Substitutions in an antibody Fv against a BolA family regulator

The target was a BolA family transcriptional regulator from Gammaproteobacteria: MRPNELKSLLETAFPGARIEVASPDDVHFQAVVVAETFAGQATLARHRMVYAALGKRMGGEVHALSLRTLTPAEAEGG

The starting Fv, numbered sequentially along each chain, was: VH: EVKLVESGGGLVKPGGSLKLSCAASGFSLSSHSMSWVRQTADKRLEWVASILRLGYTRYSGSVKGRFTISRDIARNILYLQMSSLRSEDTAMYYCARDAFFGFYFDHWGQGTLVTVSS VL: DVVVTQTPLSLPVSLGDQASISCRSSEVFDDYYDFASLEWYLQKPGQSPKLLIYKASNRAPGVPDRFSGSGSGTDFTLKISRVEAEDLGVYYCFDQTSVPYKFGGGTKLEIK

Here is the predicted structure of the unmutated complex.
């Protein structure tokens, strides 16, 4: 999986979100997802929303993923 | 070789301000999330603040509203602006780098001591 | 807020012993590949902390295989299969799943 492919999948799943994806080796990924839909959600719930968006790709094409999930308010220094 | 060097610590009175610096070499601050972690005299460690690669910031509850993490990418320096200092802020302050592909501290500086005392 | 409890606070050993250190977080549970944003650090006297284990069970580069991390959910363990003199110091677990990120109180590994 290439970082830009993962970014595009997440952009489709979280319309209007700001998304960063980085990977040094196309195997280990770091993603930051800034989305309003995370408001009021605990971290585990936010992570499960991301995993659900990736579906069958989790454990296959997306082998290892480190997440930061923020609301826009949190991204502004909150 | 990755190297992190903190400076700017010292003695300050309660209510005072201090700005810490962390000079980074061997990598670009634009490529890694960075954090400040402090250690009190009883050897407890406390996460203070983080700045993510794109500049998003996170703060512990004990410093939120009083401390500001920032960076100068061109000079490759991480900062911690501390205001309204309290005796509880007395600690050795470390800067720490997250790994490129994850969130865990793969390098730490040697620390700079901040003492808040009357 | 998250509470991270580390036990024991002091762990006296003889060289060559097995050592086991426990870390419990009051919340945070992730059942996928990013499940345990839990690390272990060692701080030797007069030094900065150094990474031993990341994501609960992965050894950092250069860490001997006598160190192993395990656990899931809220309960995590660091084991040292045969303690050597260079292993002495204070061990910290760190849970950075949700803000505020929290260190355990530390475990001092020392000679009996």
């Amino acid at each position: 999986m290439r970082p830009n492919e993962l970014k595009s999948l997440l952009e489709t799943a979280f319309p209007g979100a700001r998304i960063e994806v980085a990977s040094p080796d196309d195997v280990h990924f770091q993603a930051v997802v800034v989305a309003e839909t995370f408001a009021g959600q605990a971290t585990l719930a936010r992570h499960r929303m991301v995993y659900a968006a990736l579906g069958k790709r989790m454990g296959g094409e997306v082998h290892a993923l480190s997440l930061r999930t923020l609301t826009p308010a949190e991204a502004e220094g909150g | 070789e990755v190297k992190l060097v903190e400076s700017g610590g010292g003695l300050v009175k309660p209510g005072g301000s201090l700005k810490l610096s962390c000079a980074a070499s061997g990598f670009s601050l634009s490529s890694h999330s960075m954090s400040w972690v402090r250690q009190t005299a009883d050897k407890r460690l406390e996460w203070v603040a983080s700045i993510l690669r794109l500049g998003y910031t996170r703060y512990s509850g004990s410093v939120k509203g009083r401390f500001t993490i920032s960076r100068d990418i061109a000079r490759n320096i991480l900062y911690l602006q501390m205001s309204s200092l309290r005796s509880e802020d007395t600690a050795m302050y470390y800067c720490a780098r997250d790994a490129f592909f994850g969130f865990y501290f793969d390098h730490w500086g040697q620390g700079t001591l901040v003492t808040v005392s009357s | 807020d998250v509470v991270v409890t580390q036990t024991p606070l002091s762990l006296p050993v003889s060289l060559g012993d097995q050592a086991s250190i426990s870390c419990r977080s009051s919340e945070v549970f992730d059942d996928y590949y990013d499940f345990a944003s839990l690390e272990w650090y060692l701080q030797k006297p007069g030094q900065s902390p150094k990474l031993l284990i990341y994501k609960a069970s992965n050894r950092a580069p250069g860490v001997p295989d006598r160190f192993s991390g395990s656990g899931s959910g809220t309960d995590f363990t660091l084991k040292i299969s045969r303690v050597e003199a260079e292993d002495l110091g204070v061990y910290y677990c760190f849970d950075q799943t949700s803000v505020p990120y929290k260190f355990g109180g530390g475990t001092k590994l020392e000679i009996k």

All structures and changes in binding described here were predicted by computation, not measured.

1. VH R58L, in CDR-H2, was predicted to stabilize the complex. VH Arg58 had rested on target Leu70 with its positive charge close to target Arg68. Leucine kept the Leu70 contact and added target Ala75, while VH Thr57 gained a backbone hydrogen bond with target Glu76. Replacing a repelling charge with a nonpolar group probably explained the gain, and this candidate became the parent.

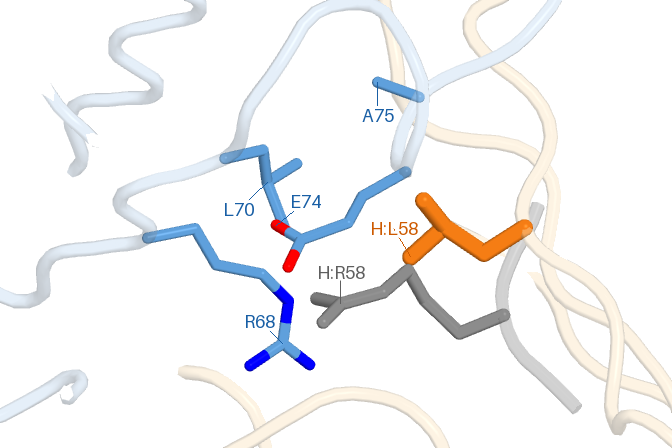
VH R58L is shown with target Arg68, Leu70 and Ala75, with the old side chain gray, the new one orange and target residues blue. Throughout, dashed lines are the polar contacts of just the one model drawn; some don't hold up in repeat predictions, and the text doesn't count them.

2. Combining VH G55Q with VL E27L and Y33I weakened the modelled interaction. VH Gln55 leaned on target Gly78, but VL Leu27 lost the glutamate's marginal contacts, and VL Ile33 no longer reached target Tyr51 and Met58. The blame could not be assigned to any one substitution, and the parent stayed.

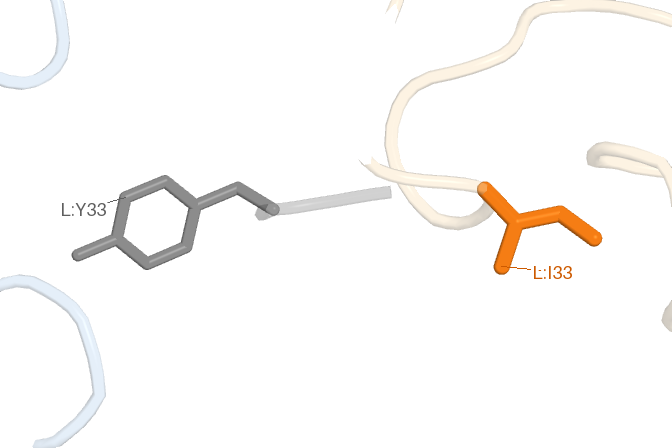
VL Y33I is shown with the old binder overlaid on the new pose and no target residue near enough to draw.

3. For VL Y101R, in CDR-L3, the predicted effect was strongly negative. The tyrosine had lain against target Arg68 and hydrogen-bonded to it, whereas the candidate could not be placed reliably on the target. Losing that partnership and setting a like charge beside Arg68 were plausible causes.

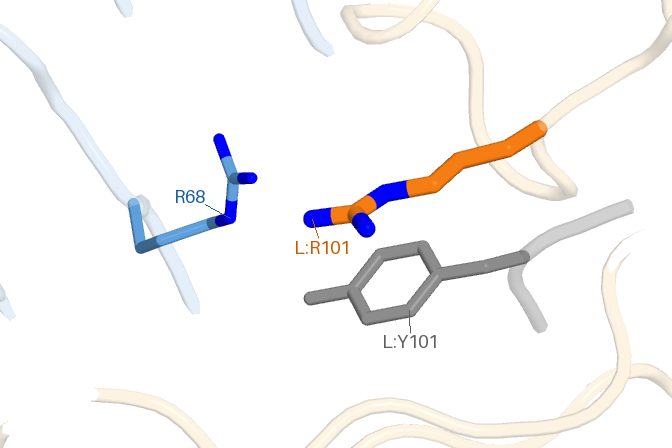
VL Y101R is shown with target Arg68.

4. VL Y33N, in CDR-L1, left predicted affinity about the same. The ring's contacts with target Tyr51 and Met58 gave way to a hydrogen bond to the backbone of target Leu65. A polar contact apparently could stand in for the aromatic packing, though the parent kept its tyrosine.

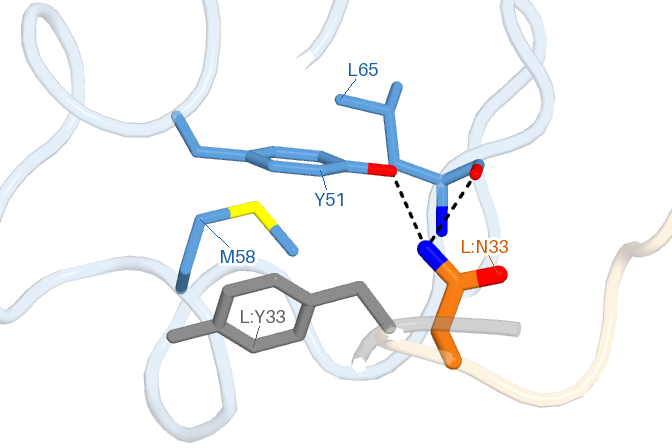
VL Y33N is shown with target Tyr51, Met58 and Leu65.

5. The modelled interaction hardly changed with VH L54V, which was not adopted. Valine sat against target Glu20 as leucine had. Salt bridges from VH Arg53 to target Glu20 and VH Lys64 to target Glu76 disappeared, perhaps offset by new packing against target Val32 and Ser23.

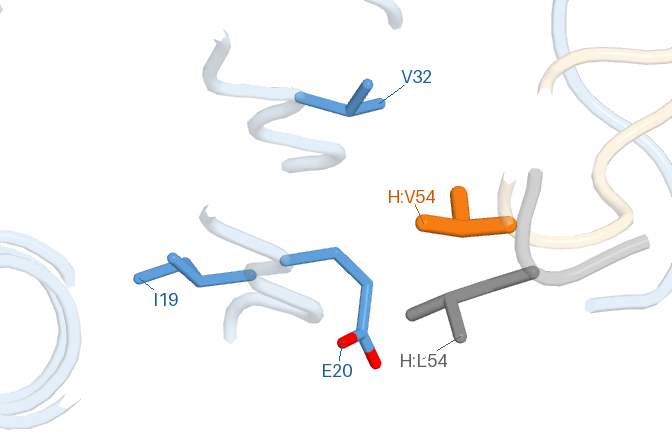
VH L54V is shown with target Ile19, Glu20 and Val32.

6. VH G55P and F103R, together with VL D30G, were expected to hurt. VH Phe103 in CDR-H3 had covered target Gln30, Ser66, Leu67 and Arg68; arginine retained only Arg68, with like charges close together, and the hydrogen bond from VL Gln96 to Arg68 vanished. VH Pro55 remained peripheral, and VL Gly30 lost contact with target Leu44. F103R was the likeliest culprit, but it was not tested alone.

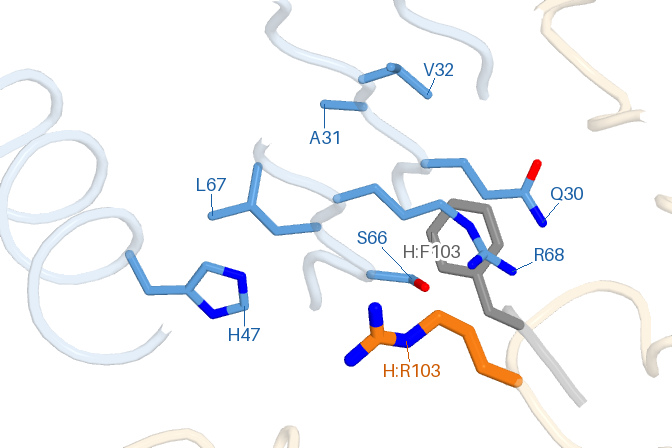
VH F103R is shown with target residues including Gln30, Ser66, Leu67 and Arg68.

7. With VH L54K, VL Y32E and VL F35N, predicted affinity was higher. VL Tyr32 had made no consistent contact in the parent, whereas glutamate formed a salt bridge with target Arg48. VL Asn35 gave up the phenylalanine's packing against target His47 and Tyr51, while VL Asp31 gained a hydrogen bond to His47. VH Lys54 stayed against target Glu20, and VH Arg53 traded its salt bridge there for a hydrogen bond to target Gln30. The new charge pair may have helped, although the substitutions could not be separated. All three were carried forward.

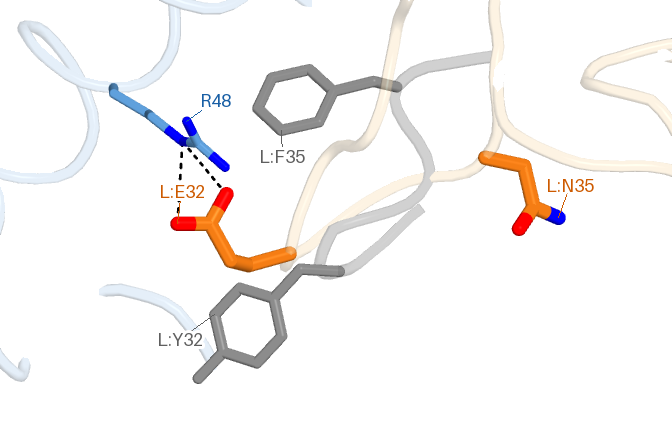
VL F35N and Y32E are shown with target Arg48, with the old binder overlaid on the new pose.

8. On its own, VL D30G had a neutral predicted effect and was set aside. Aspartate and glycine both merely grazed target Leu44, suggesting that this side chain contributed little in the current parent.

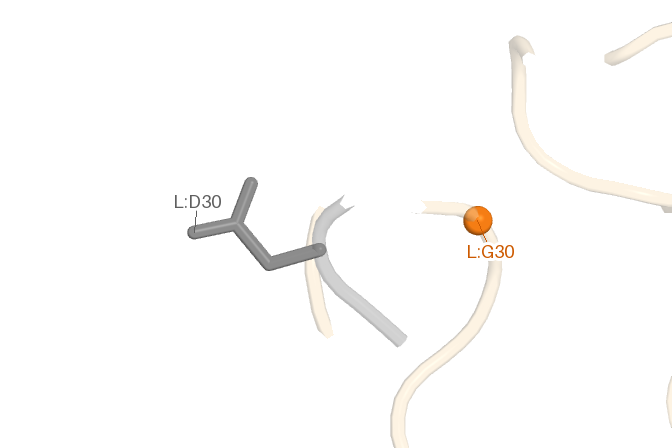
VL D30G is shown with the old binder overlaid on the new pose and no target residue close enough to draw.

9. VH Y56R was predicted to destabilize the complex severely. The CDR-H2 tyrosine had nestled against target Arg18, Glu20, Gly77 and Gly78. The candidate had no trustworthy binding geometry, so its contacts could not explain the result, but a long cationic side chain near Arg18 may have been unwelcome.

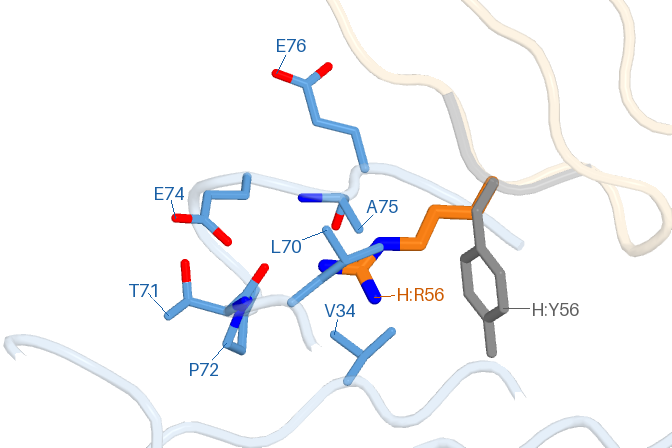
VH Y56R is overlaid on the parent's pose, with target residues including Val34, Leu70, Ala75 and Glu76.

10. VL Y101D lowered predicted affinity. Aspartate did form a salt bridge with target Arg68, but the tyrosine's packing was gone, as was a backbone hydrogen bond from VL Thr97 to target Thr43. Since both charges had fared worse here, the ring's fit against Arg68 seemed to matter more than charge complementarity.

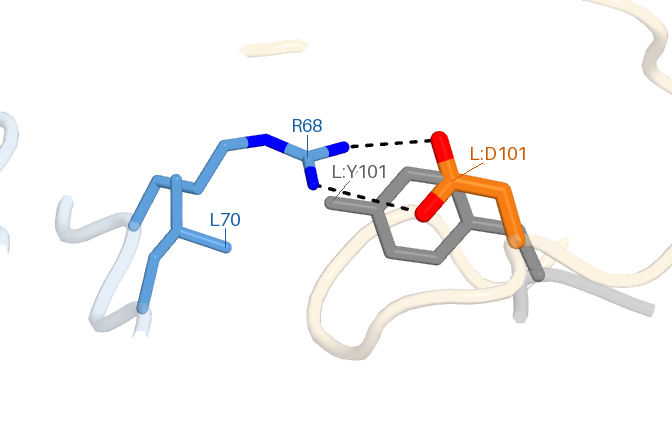
VL Y101D is shown with target Arg68 and Leu70.

11. VL F29Y was expected neither to help nor to hurt, and the parent stood. Phenylalanine had touched target Leu44 and His47, while tyrosine made no lasting contact. A hydrogen bond gained between VL Ser98 and target Thr43 may have compensated.

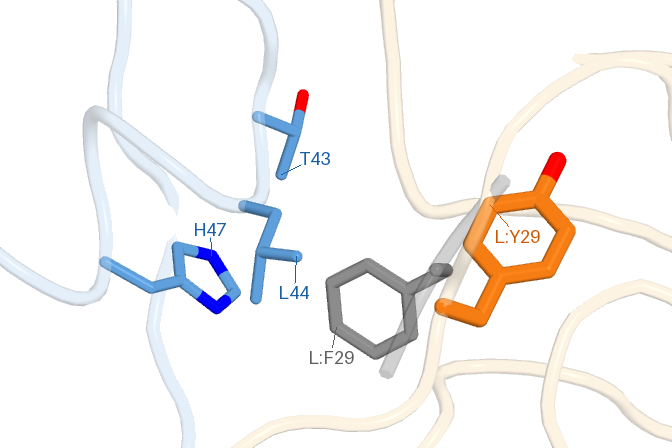
VL F29Y is shown with target Thr43, Leu44 and His47.

12. Predicted affinity was essentially unchanged by VH R53Y. Tyrosine preserved the contact with target Ala22 but lost the hydrogen bond to target Gln30, so neither that bond nor the positive charge appeared essential. The parent retained arginine.

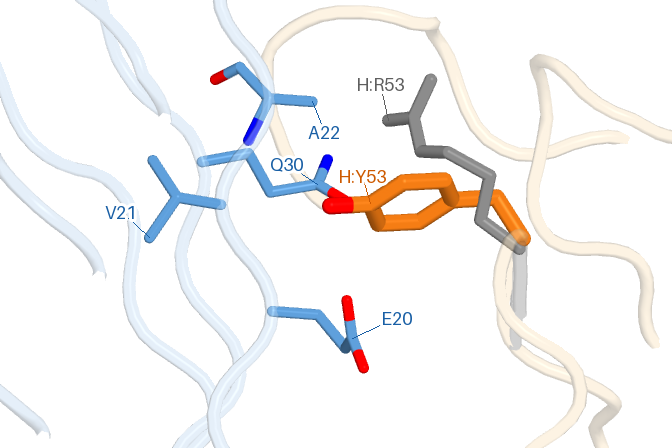
VH R53Y is shown with target Glu20, Ala22 and Gln30.

13. VH F100W, in CDR-H3, made no real difference to the modelled interaction and was not kept. The larger ring spread from target Pro24 onto Ala22 and Ser23, but covering more of this surface brought no evident benefit.

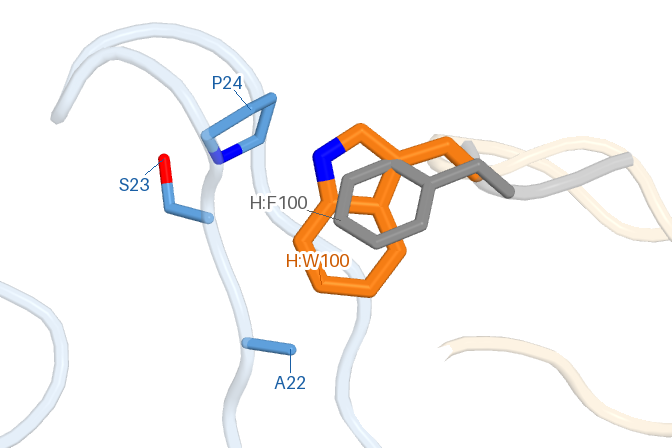
VH F100W is shown with target Ala22, Ser23 and Pro24.

14. The predicted effect of VL D31N was negative. Aspartate had hydrogen-bonded to target His47 and Tyr51 and lain against the latter; asparagine held neither. Hydrogen bonds from VH Lys64 to target Ala73 and VL Thr97 to target Thr43 also lapsed. Because the two side chains are nearly the same size, the site probably favored the carboxylate as a charged hydrogen-bond acceptor.

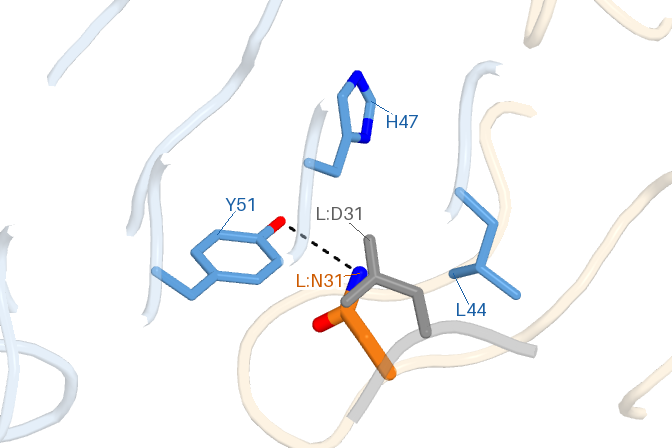
VL D31N is shown with target Leu44, His47 and Tyr51.

15. VL V99L, in CDR-L3, strengthened the modelled interaction. Valine had only brushed target Leu70, whereas leucine settled against both Leu70 and Glu74, presumably filling space that the shorter side chain left open. Meanwhile, VL Ser98 took over from VL Thr97 in hydrogen-bonding to target Thr43. This candidate became the parent.

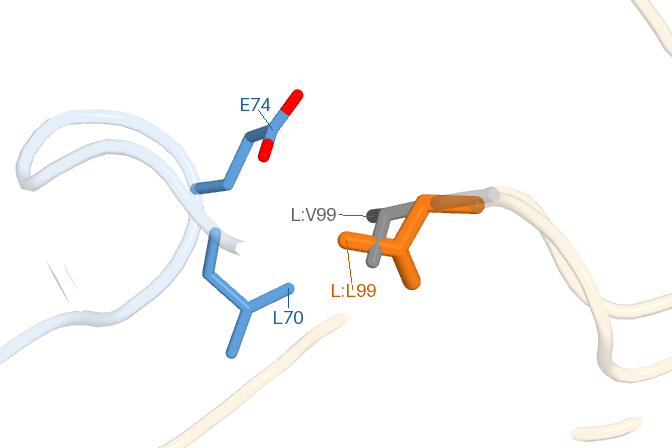
VL V99L is shown with target Leu70 and Glu74.

16. VH F101P, in CDR-H3, was expected to help. Proline retained the phenylalanine's contacts with target Pro24, His28 and Phe29, and added packing and a backbone hydrogen bond with target Gln30. Neighboring VH Phe100 extended onto target Ala22, Ser23 and Gln30, although VL Lys55 lost its hydrogen bond to target Ser66. The compact, rigid proline may have held the loop in a closer-fitting shape, and it was carried forward.

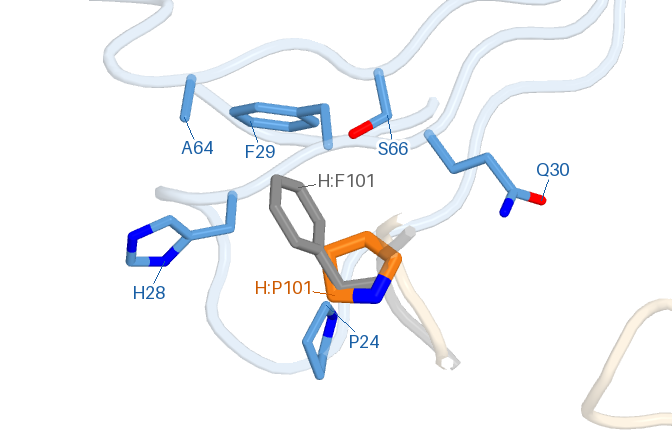
VH F101P is shown with target residues including Pro24, His28, Phe29 and Gln30.

17. With VH Y56V, predicted affinity stayed level and the parent was retained. Valine kept contact with target Arg18, Ala75 and Gly78 but not Val34 or Gly77, while VH Lys54 gained a backbone hydrogen bond to Arg18. Taken with Y56R, this suggested that the position could do without a ring if its side chain stayed uncharged and largely nonpolar.

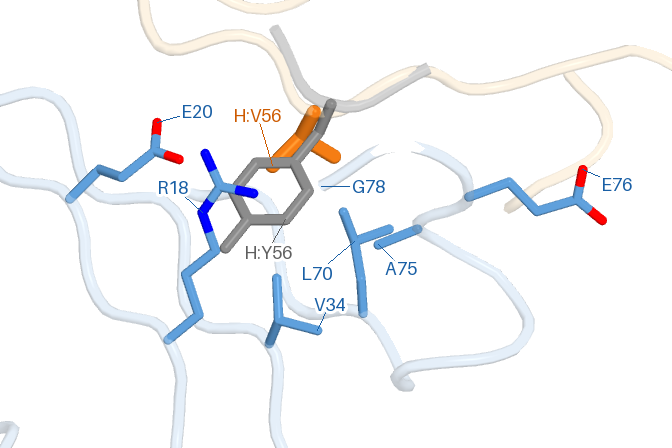
VH Y56V is shown with target residues including Arg18, Val34, Ala75 and Gly78.

18. VH L58F had little predicted effect and was not adopted. Phenylalanine still met target Leu70 but not Ala75, and the salt bridge from VH Lys64 to target Glu76 was lost. Either hydrophobic residue seemed to serve, consistent with the earlier gain coming from removal of the charge beside target Arg68.

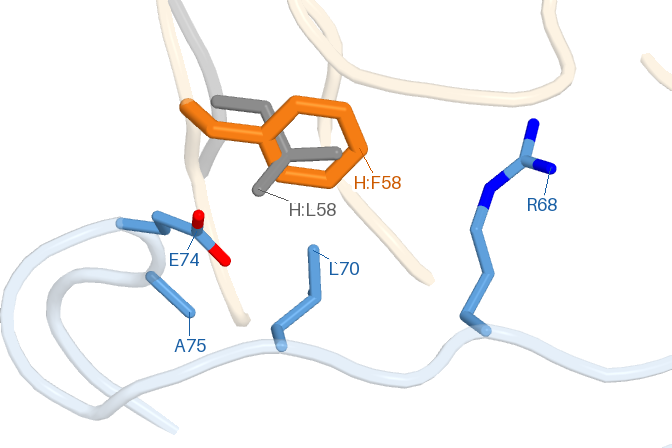
VH L58F is shown with target Arg68, Leu70 and Ala75.

The best design was candidate 16, carrying VH L54K, R58L and F101P and VL Y32E, F35N and V99L. Its interface was modelled with confidence, and its predicted affinity was much higher than that of the starting Fv. Its sequence was: VH: EVKLVESGGGLVKPGGSLKLSCAASGFSLSSHSMSWVRQTADKRLEWVASILRKGYTLYSGSVKGRFTISRDIARNILYLQMSSLRSEDTAMYYCARDAFPGFYFDHWGQGTLVTVSS VL: DVVVTQTPLSLPVSLGDQASISCRSSEVFDDEYDNASLEWYLQKPGQSPKLLIYKASNRAPGVPDRFSGSGSGTDFTLKISRVEAEDLGVYYCFDQTSLPYKFGGGTKLEIK

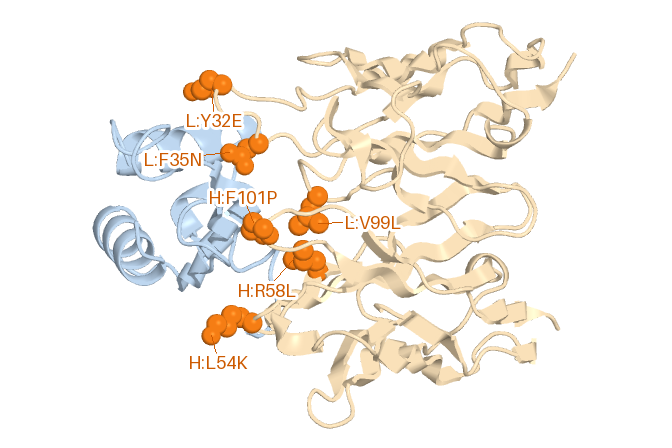
The whole final complex is shown with the target pale blue, the binder pale orange and side chains differing from the start as orange spheres.

Overall, the predictions favored uncharged partners around target Arg68: tyrosine at VL 101, phenylalanine at VH 103 and a hydrogen bond from VL Gln96. Near target Leu70 and the C-terminal tail, they favored leucine or phenylalanine at VH 58, leucine at VL 99, and tyrosine or valine at VH 56. The surface around target Pro24 and Gln30 suited proline at VH 101 beside an aromatic residue at VH 100.

The target helix bearing His47, Arg48 and Tyr51 favored acidic partners, most clearly VL Asp31. VL Glu32 paired with Arg48, and in the final model VL Asn35 hydrogen-bonded to target Tyr51 and the Leu65 backbone, though neither substitution was tested alone.

The predictions argued against arginine at VH 56, VH 58, VL 101 and probably VH 103, all near target arginines. They also disfavored neutralizing VL Asp31 or trading the VL Tyr101 ring for a salt bridge.